# Editing a minibinder against a BD-FAE-like domain-containing protein

The target is a BD-FAE-like domain-containing protein.

Target sequence: MASNPTVVYNPEQRYKVSVKDMEYQDGLAVRVYLPEGTGPFPALVDVHGGVWSLNDFTANETMNRGLAGSGIVVATVNFRQPPEHPYPAQVADVNFAIRWLKSKASEFNADPETVGGMGGSSGGHSIILSSIRPSHPAYNTIDLPGSDADATLKYVIAGWPIVAPHERYIYAQETGNDRLVELTDAYFSSVEAMNEGSPYQILKRGEAEALPPLFIAQGTADTNLPVPVTEQFAKDYRAAGGDVELELFPDMPHNFANVPCPESDRAVDLMRKFVARVLA

Starting binder: MFEEFLDDEEVREILDFFESDDLTDDEEAARDFFRQAIAEYGADNPEFMKVYYKFMVRVIRYLRERRR

This is the structural model for those sequences.
């Protein structure tokens, strides 16, 4: 049996990208962005935002194409959504998607040892939560027959992540954002569920199973997520022994890298450099 | 309302962009994104809209440059 070649990731290299849609779980689609080249490539699972309730796997296309164009296999997933499927259904789907991608890595010209995660907003919540509790019994609930892959992640890229759902819920109430309150209620059945599924509170309780290298991008004009909460989370992540980079983007709003702009180009460039550092 | 935060050129750029029937796929996606954000967060939230109008101008200009 021939050994797999070592992955060499050059963040400055560019590749043509093909796109393939398929199901990764019954009734749940994935879109895979495939760099065209020799490989094997590093890979990641992308989790879209939309306050857990909105959007689909097209939401992060700008970032998906930017990362895939540098030689990363990007698998962006749909997942179960409220009200039919409240917390923790999405985290269970994310856990499964990670294991699925590892099991399919060779088919996608990817190295299963390099599988990372990415997510924006509520998708940032789900991917970070999955990454710090990869074997948690509430999340590791969907069997993948024929594979012993686990849901551990080599790295995590998070855009403006909801790291503190209860604190953000209170903030939405205080600022009169009734829509965010309603959508959060649809996903989390109680404050207890918000705190059980809170990366911020999990760190405070010392309950993280893992602390993979983490990159966070957030705009300083984000009216959805208070920057100080994200700053405190990064500080706590580092204090717990985790490798974290927090990049603040002056005057950028929530979701700024979901569209092509100079700041999304810079964000993607920093993400590529982060992946290169982690895989070096 | 957005005239309070933008100069005349910026206002025209936004209006022309939203009224255009000649957008690339990327420009159409950006316009849909902006419509969604305004509808979700409310056009009557002045702090949100102040930030978002400037961001829209930046995106519009960037996408125009990419046409070339």

Every structure and every effect on binding described here comes from computation, not experiment.

## The C-terminal end of helix 3

The first mutant combines Tyr62→His and Leu63→Thr, and is predicted to bind more loosely than the starting design. Binder Tyr62 lies along target Pro260, Cys261, Pro262 and Asp265, hydrogen-bonding to the aspartate. Histidine keeps only Cys261 and Pro262, while Thr63 just grazes the Pro260 that leucine covers. Both replacements are smaller and more polar, and either could be responsible. The starting design remains the parent.

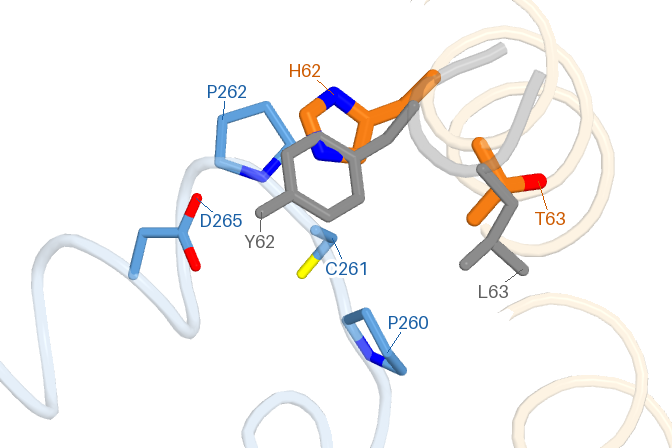
Tyr62→His and Leu63→Thr beside target Pro260, Cys261, Pro262 and Asp265, with old side chains gray, new ones orange and target residues blue. Dashes in these pictures mark polar contacts in a single prediction; the text goes by what most predictions agree on, which may be fewer bonds.

Arg58→Lys shows better predicted binding. Lysine preserves the salt bridge to target Glu263 and adds packing against that residue, Met252 and Pro262. Its slimmer tip may let the hydrocarbon chain settle closer without sacrificing the charge. Elsewhere, binder Tyr41 picks up target Asn224. This mutant becomes the parent.

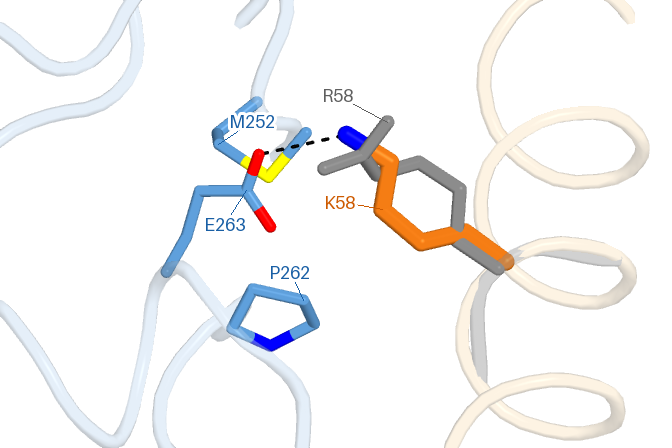
Arg58→Lys with target Met252, Pro262 and Glu263.

## Helix 2 and the middle of helix 3

With Gln36→Asn, the binder is expected to grip about as tightly as the parent. The shorter amide on helix 2 gives up a hydrogen bond to target Asn55, so that bond seems dispensable. The parent keeps glutamine.

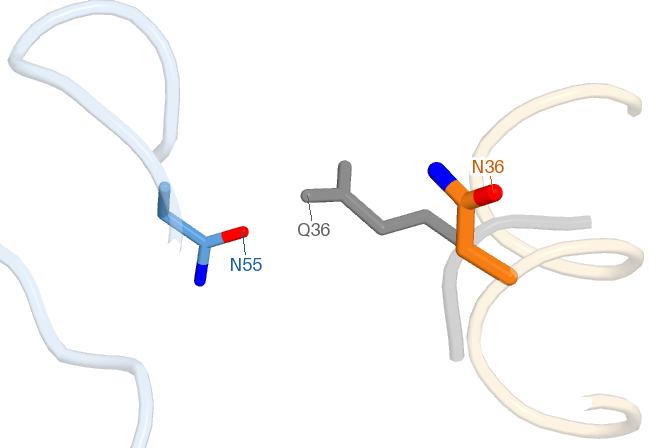
Gln36→Asn near target Asn55.

Modeling suggests that Gln36→Asn, Glu40→Asp, Tyr52→Arg and Phe55→Gly together cost a great deal of affinity. The binder has no reliable placement, so only the old contacts can be read. Besides the Gln36 bond, the parent has a backbone hydrogen bond linking Glu40 to target Arg179, and Tyr52 rests on target Pro253. Binder Phe55 spans target Met252, Pro253, Phe256, Val259 and Cys261. Glycine would empty that hydrophobic patch and destabilize the helix, making it my main suspect, though this discarded mutant cannot isolate it.

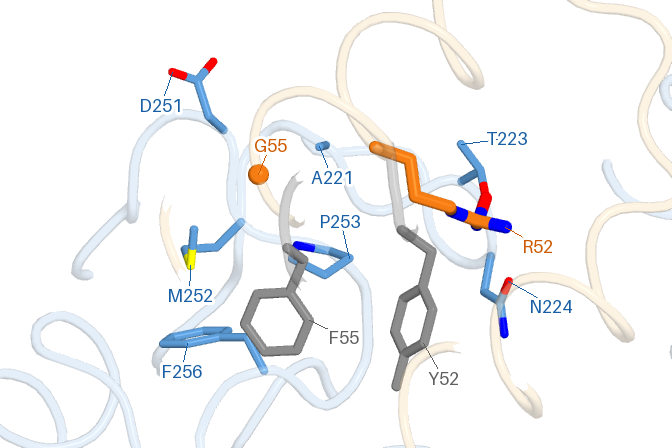
Phe55→Gly and Tyr52→Arg in the region of target Met252, Pro253 and Phe256.

## The start of helix 3 and the loop before it

Phe48→His is predicted to bind as before. Histidine sits against target Thr223, which phenylalanine only brushes, but binder Gln36 and Tyr41 lose their contacts with target Asn55 and Asn224. The changes may cancel, or all may be minor. The parent is unchanged.

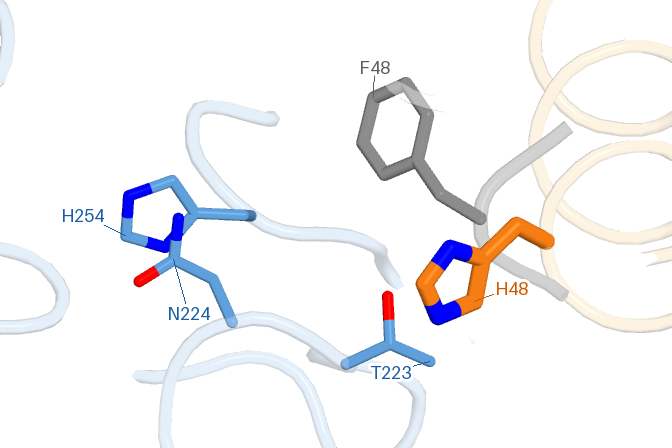
Phe48→His near target Thr223, Asn224 and His254.

The mutant carrying Phe18→Leu, Ala37→Val, Asn45→Phe and Phe48→Pro shows better computed binding. Positions 18 and 37 have no lasting target contact before or after. In the binder's loop, Asn45 only skims target Thr223, whereas Phe45 lies against target Gly176 and Asn177, where glycine's lack of a side chain plausibly leaves room for a ring. Pro48 packs against Thr223, and proline is often comfortable at the start of a helix.

Binder Tyr52 also gains a hydrogen bond to the backbone of target His254, while Tyr41 loses its packing on target Asn224. No edit can claim the credit alone, and all four pass into the new parent.

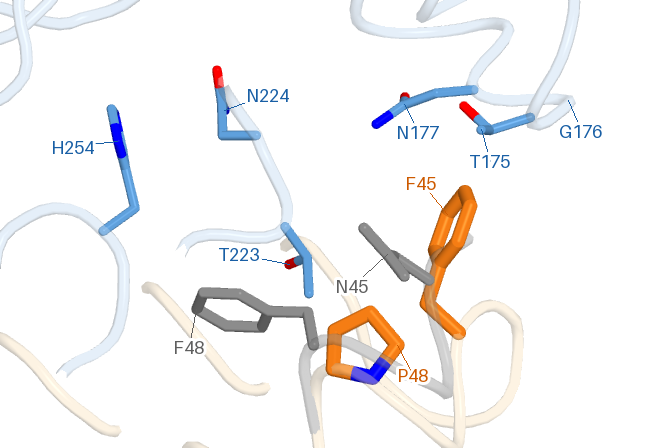
Asn45→Phe and Phe48→Pro with target Gly176, Asn177 and Thr223.

Once Phe2→Met and Val51→Ile are made, the binder is expected to grip more tightly than the parent. Position 2 stays off the interface. Ile51, on helix 3, meets the same target Ala221 and Pro253 as valine. Its extra carbon may fill that nonpolar spot better, but the contacts do not settle the cause. Both edits are carried forward.

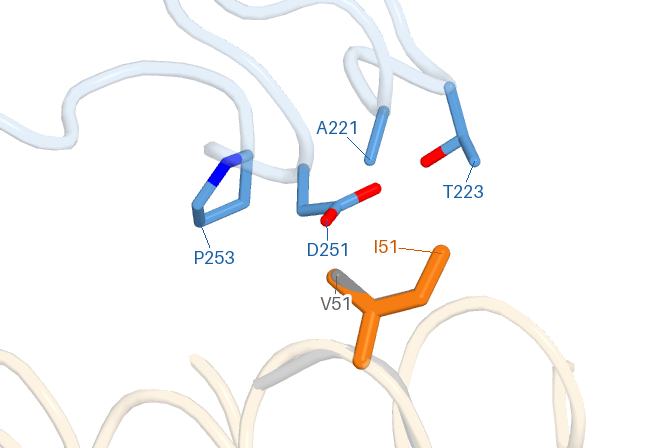
Val51→Ile beside target Ala221 and Pro253.

## Around target Pro260 and Glu263

With Ala29→Ile and Arg64→Lys, the modeled affinity holds steady. Unlike alanine, Ile29 reaches from helix 2 to target Glu61 and Pro260, and binder Asp26 joins it on Pro260. Position 64 has no stable contact either way. Meanwhile binder Phe45, Lys58 and Leu63 lose target Gly176, Pro262 and Pro260, respectively. This looks like a trade of contacts, and neither edit is kept.

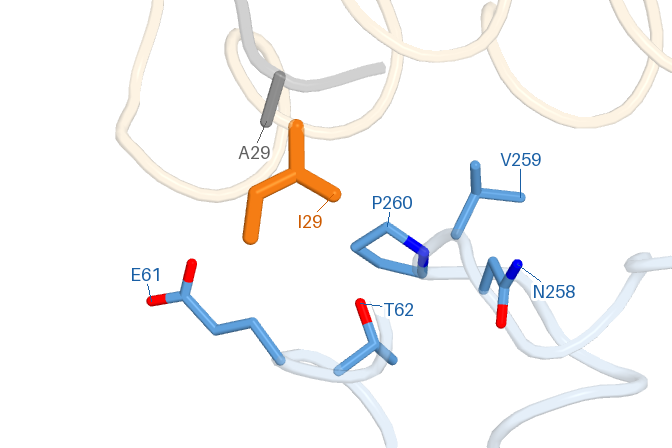
Ala29→Ile near target Glu61 and Pro260.

Glu40→Met with Lys58→Asn is predicted to bind more loosely. Met40 packs against target Arg179, where glutamate only grazes target Leu180, and binder Asp26 gains target Pro260. Short, neutral Asn58, however, loses both the Glu263 salt bridge and the packing on target Pro262 and Glu263. That loss probably outweighs the gains, and the parent stands.

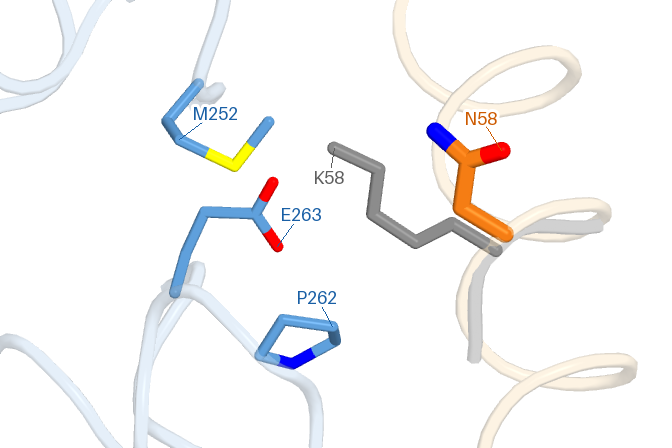
Lys58→Asn with target Met252, Pro262 and Glu263.

The combination of Ala30→Thr, Tyr52→Phe, Leu63→Met and Arg66→Phe shows much poorer predicted binding. Thr30 firms up a faint contact with target Val259, Met63 still covers target Pro260, and Phe66 loses arginine's light touch on that proline. Phe52 keeps target Pro253 but has no hydroxyl for the His254 backbone. Binder Phe45 and Ile51 also lose target Gly176 and Pro253, respectively. The missing hydrogen bond is a plausible contributor, but the blame cannot be divided, and all four edits are dropped.

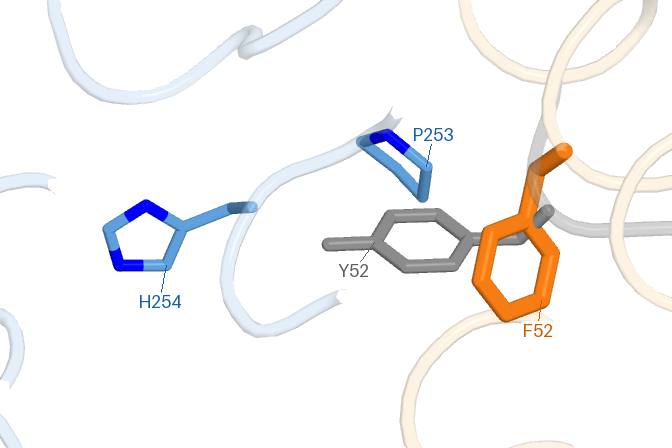
Tyr52→Phe beside target Pro253 and His254.

With Leu63→Ile alone, the binder is expected to grip more loosely than the parent. Both isomers pack against target Pro260, so the contacts offer no explanation. Isoleucine branches closer to the backbone, which may suit this helix or the proline's surface less well. Leucine stays.

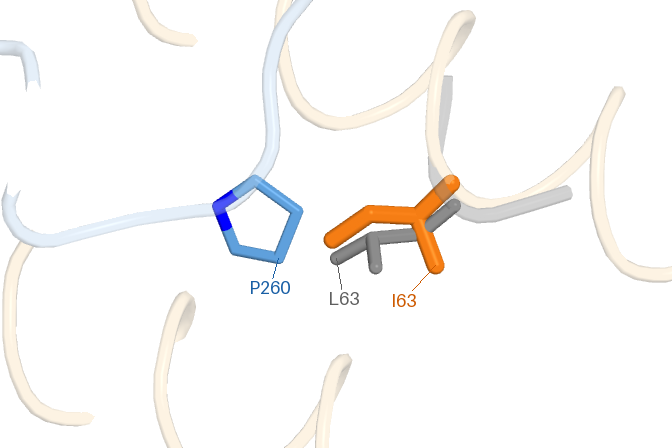
Leu63→Ile against target Pro260.

## The central patch and its surroundings

Modeling suggests a large loss of affinity upon Phe55→Ile. Isoleucine retains target Met252 and Pro253 but no longer reaches Phe256, Val259 or Cys261, and binder Phe45 slips off target Gly176. Being hydrophobic is apparently not enough here, since the patch seems to need the ring's reach and flat face. The parent keeps Phe55.

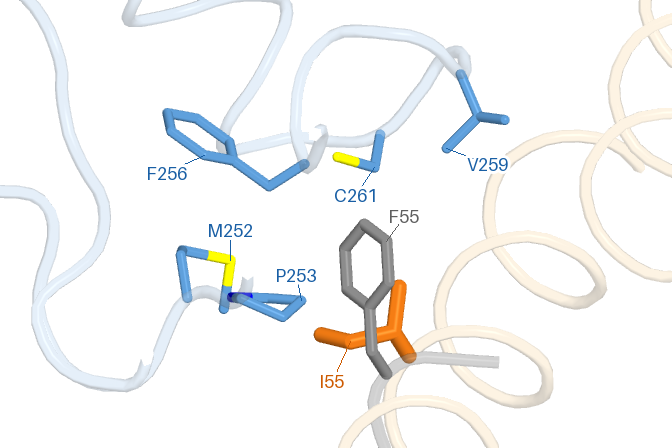
Phe55→Ile among target Met252, Pro253, Phe256, Val259 and Cys261.

Phe33→Tyr, Glu40→Asp, Tyr41→Arg and Leu63→Ala together are predicted to bind far more loosely. On helix 2, Phe33 packs against target Asn255, Asn258 and Val259. Tyrosine keeps the latter two and hydrogen-bonds to the Asn255 backbone. Asp40 and Arg41 lose their predecessors' faint contacts with target Leu180 and with target Asn177 and Asn224, and Ala63 falls short of target Pro260. The whole binder shifts, and its Phe45 leaves target Gly176 and Asn177. The new hydrogen bond does not rescue this combination, which is set aside.

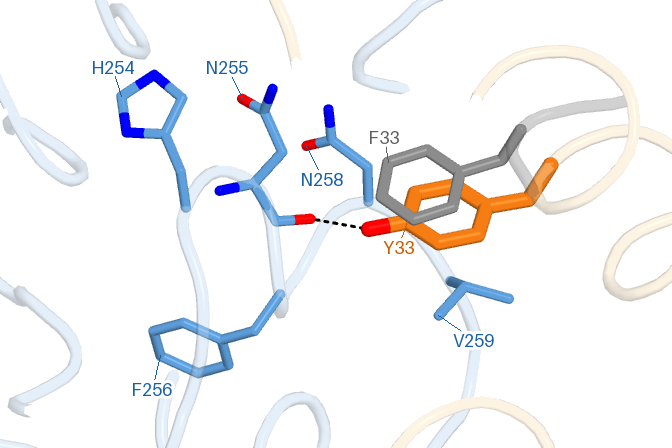
Phe33→Tyr near target Asn255, Asn258 and Val259.

Phe55→Ser shows much poorer computed binding, with no dependable docked position. A small polar side chain presumably cannot cover the greasy surface around target Met252, Phe256 and Val259, in line with the isoleucine and glycine mutants. The edit is not adopted.

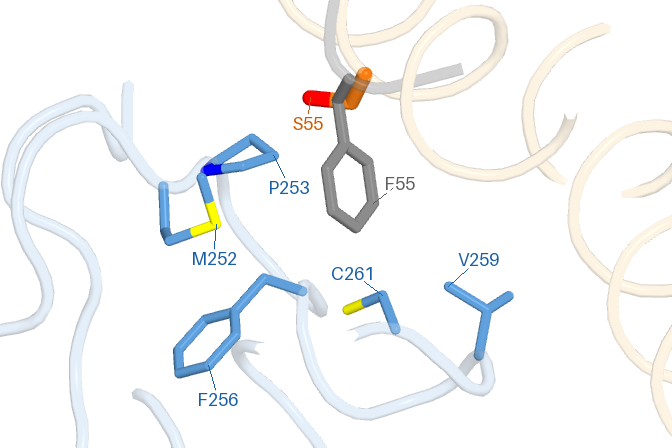
Phe55→Ser at the patch formed by target Met252, Pro253, Phe256, Val259 and Cys261.

## Toward the helix ends

With Asp25→Pro, the binder is expected to grip about as tightly as the parent. Neither residue makes steady target contact, and this early part of helix 2 apparently tolerates proline. The parent keeps aspartate.

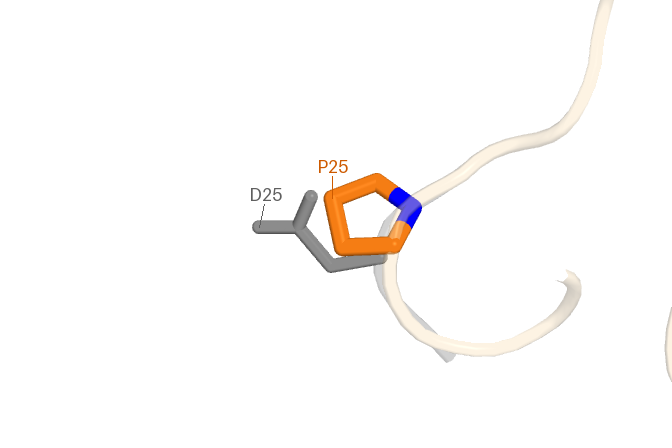
Asp25→Pro, with no target residue close enough to be drawn.

Upon Phe45→His, Pro48→Arg, Ile51→Met and Tyr62→Ile, the modeled affinity falls sharply, and the binder cannot be placed with confidence. In the parent, the first three positions hold target Gly176 and Asn177, Thr223, and Ala221 and Pro253, in that order. Binder Tyr62 covers target Pro260 through Pro262 and hydrogen-bonds to Asp265, a bond isoleucine's side chain cannot make. Disturbing both ends of helix 3 at once is probably too much, and none of these edits is kept.

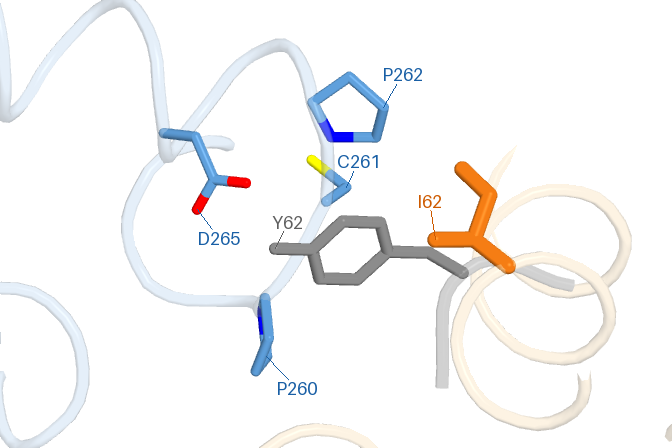
Tyr62→Ile beside target Pro260, Cys261, Pro262 and Asp265.

## What this target wants

The best design carries Phe2→Met, Phe18→Leu, Ala37→Val, Asn45→Phe, Phe48→Pro, Val51→Ile and Arg58→Lys. It is predicted to bind far better than the starting design, with a confidently modeled interface.

Final binder: MMEEFLDDEEVREILDFLESDDLTDDEEAARDFFRQVIAEYGADFPEPMKIYYKFMVKVIRYLRERRR

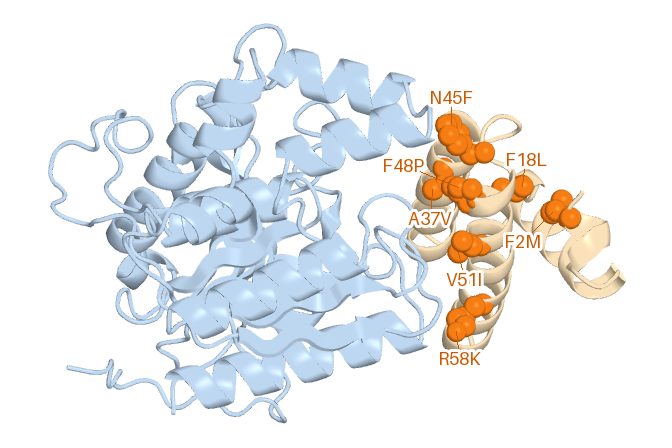
The final complex, with the target pale blue, the binder pale orange and side chains that differ from the start shown as orange spheres.

The predictions favor a binder that lays helix 3 along the target's largely nonpolar stretch from Met252 to Pro262. Single edits give the firmest guidance: a large aromatic ring at binder position 55, lysine over arginine at 58 to pair with target Glu263, and leucine over isoleucine at 63 against target Pro260.

Combined edits support, less directly, Tyr52 and Tyr62, whose rings pack while their hydroxyls can bond to the target's His254 backbone and Asp265. They also support Phe45 on target Gly176 and Asn177, Pro48 on target Thr223, and Ile51 on target Ala221 and Pro253. Binder Phe33 and Val59 add nonpolar cover around target Val259, though neither is tested alone.

The predictions argue against shrinking Phe55 and, more tentatively, against removing the charge at 58 or the tyrosine hydroxyls. Binder positions 25 and 36 look more forgiving, and extra contacts at the rim seem to offer little when established ones are lost in exchange.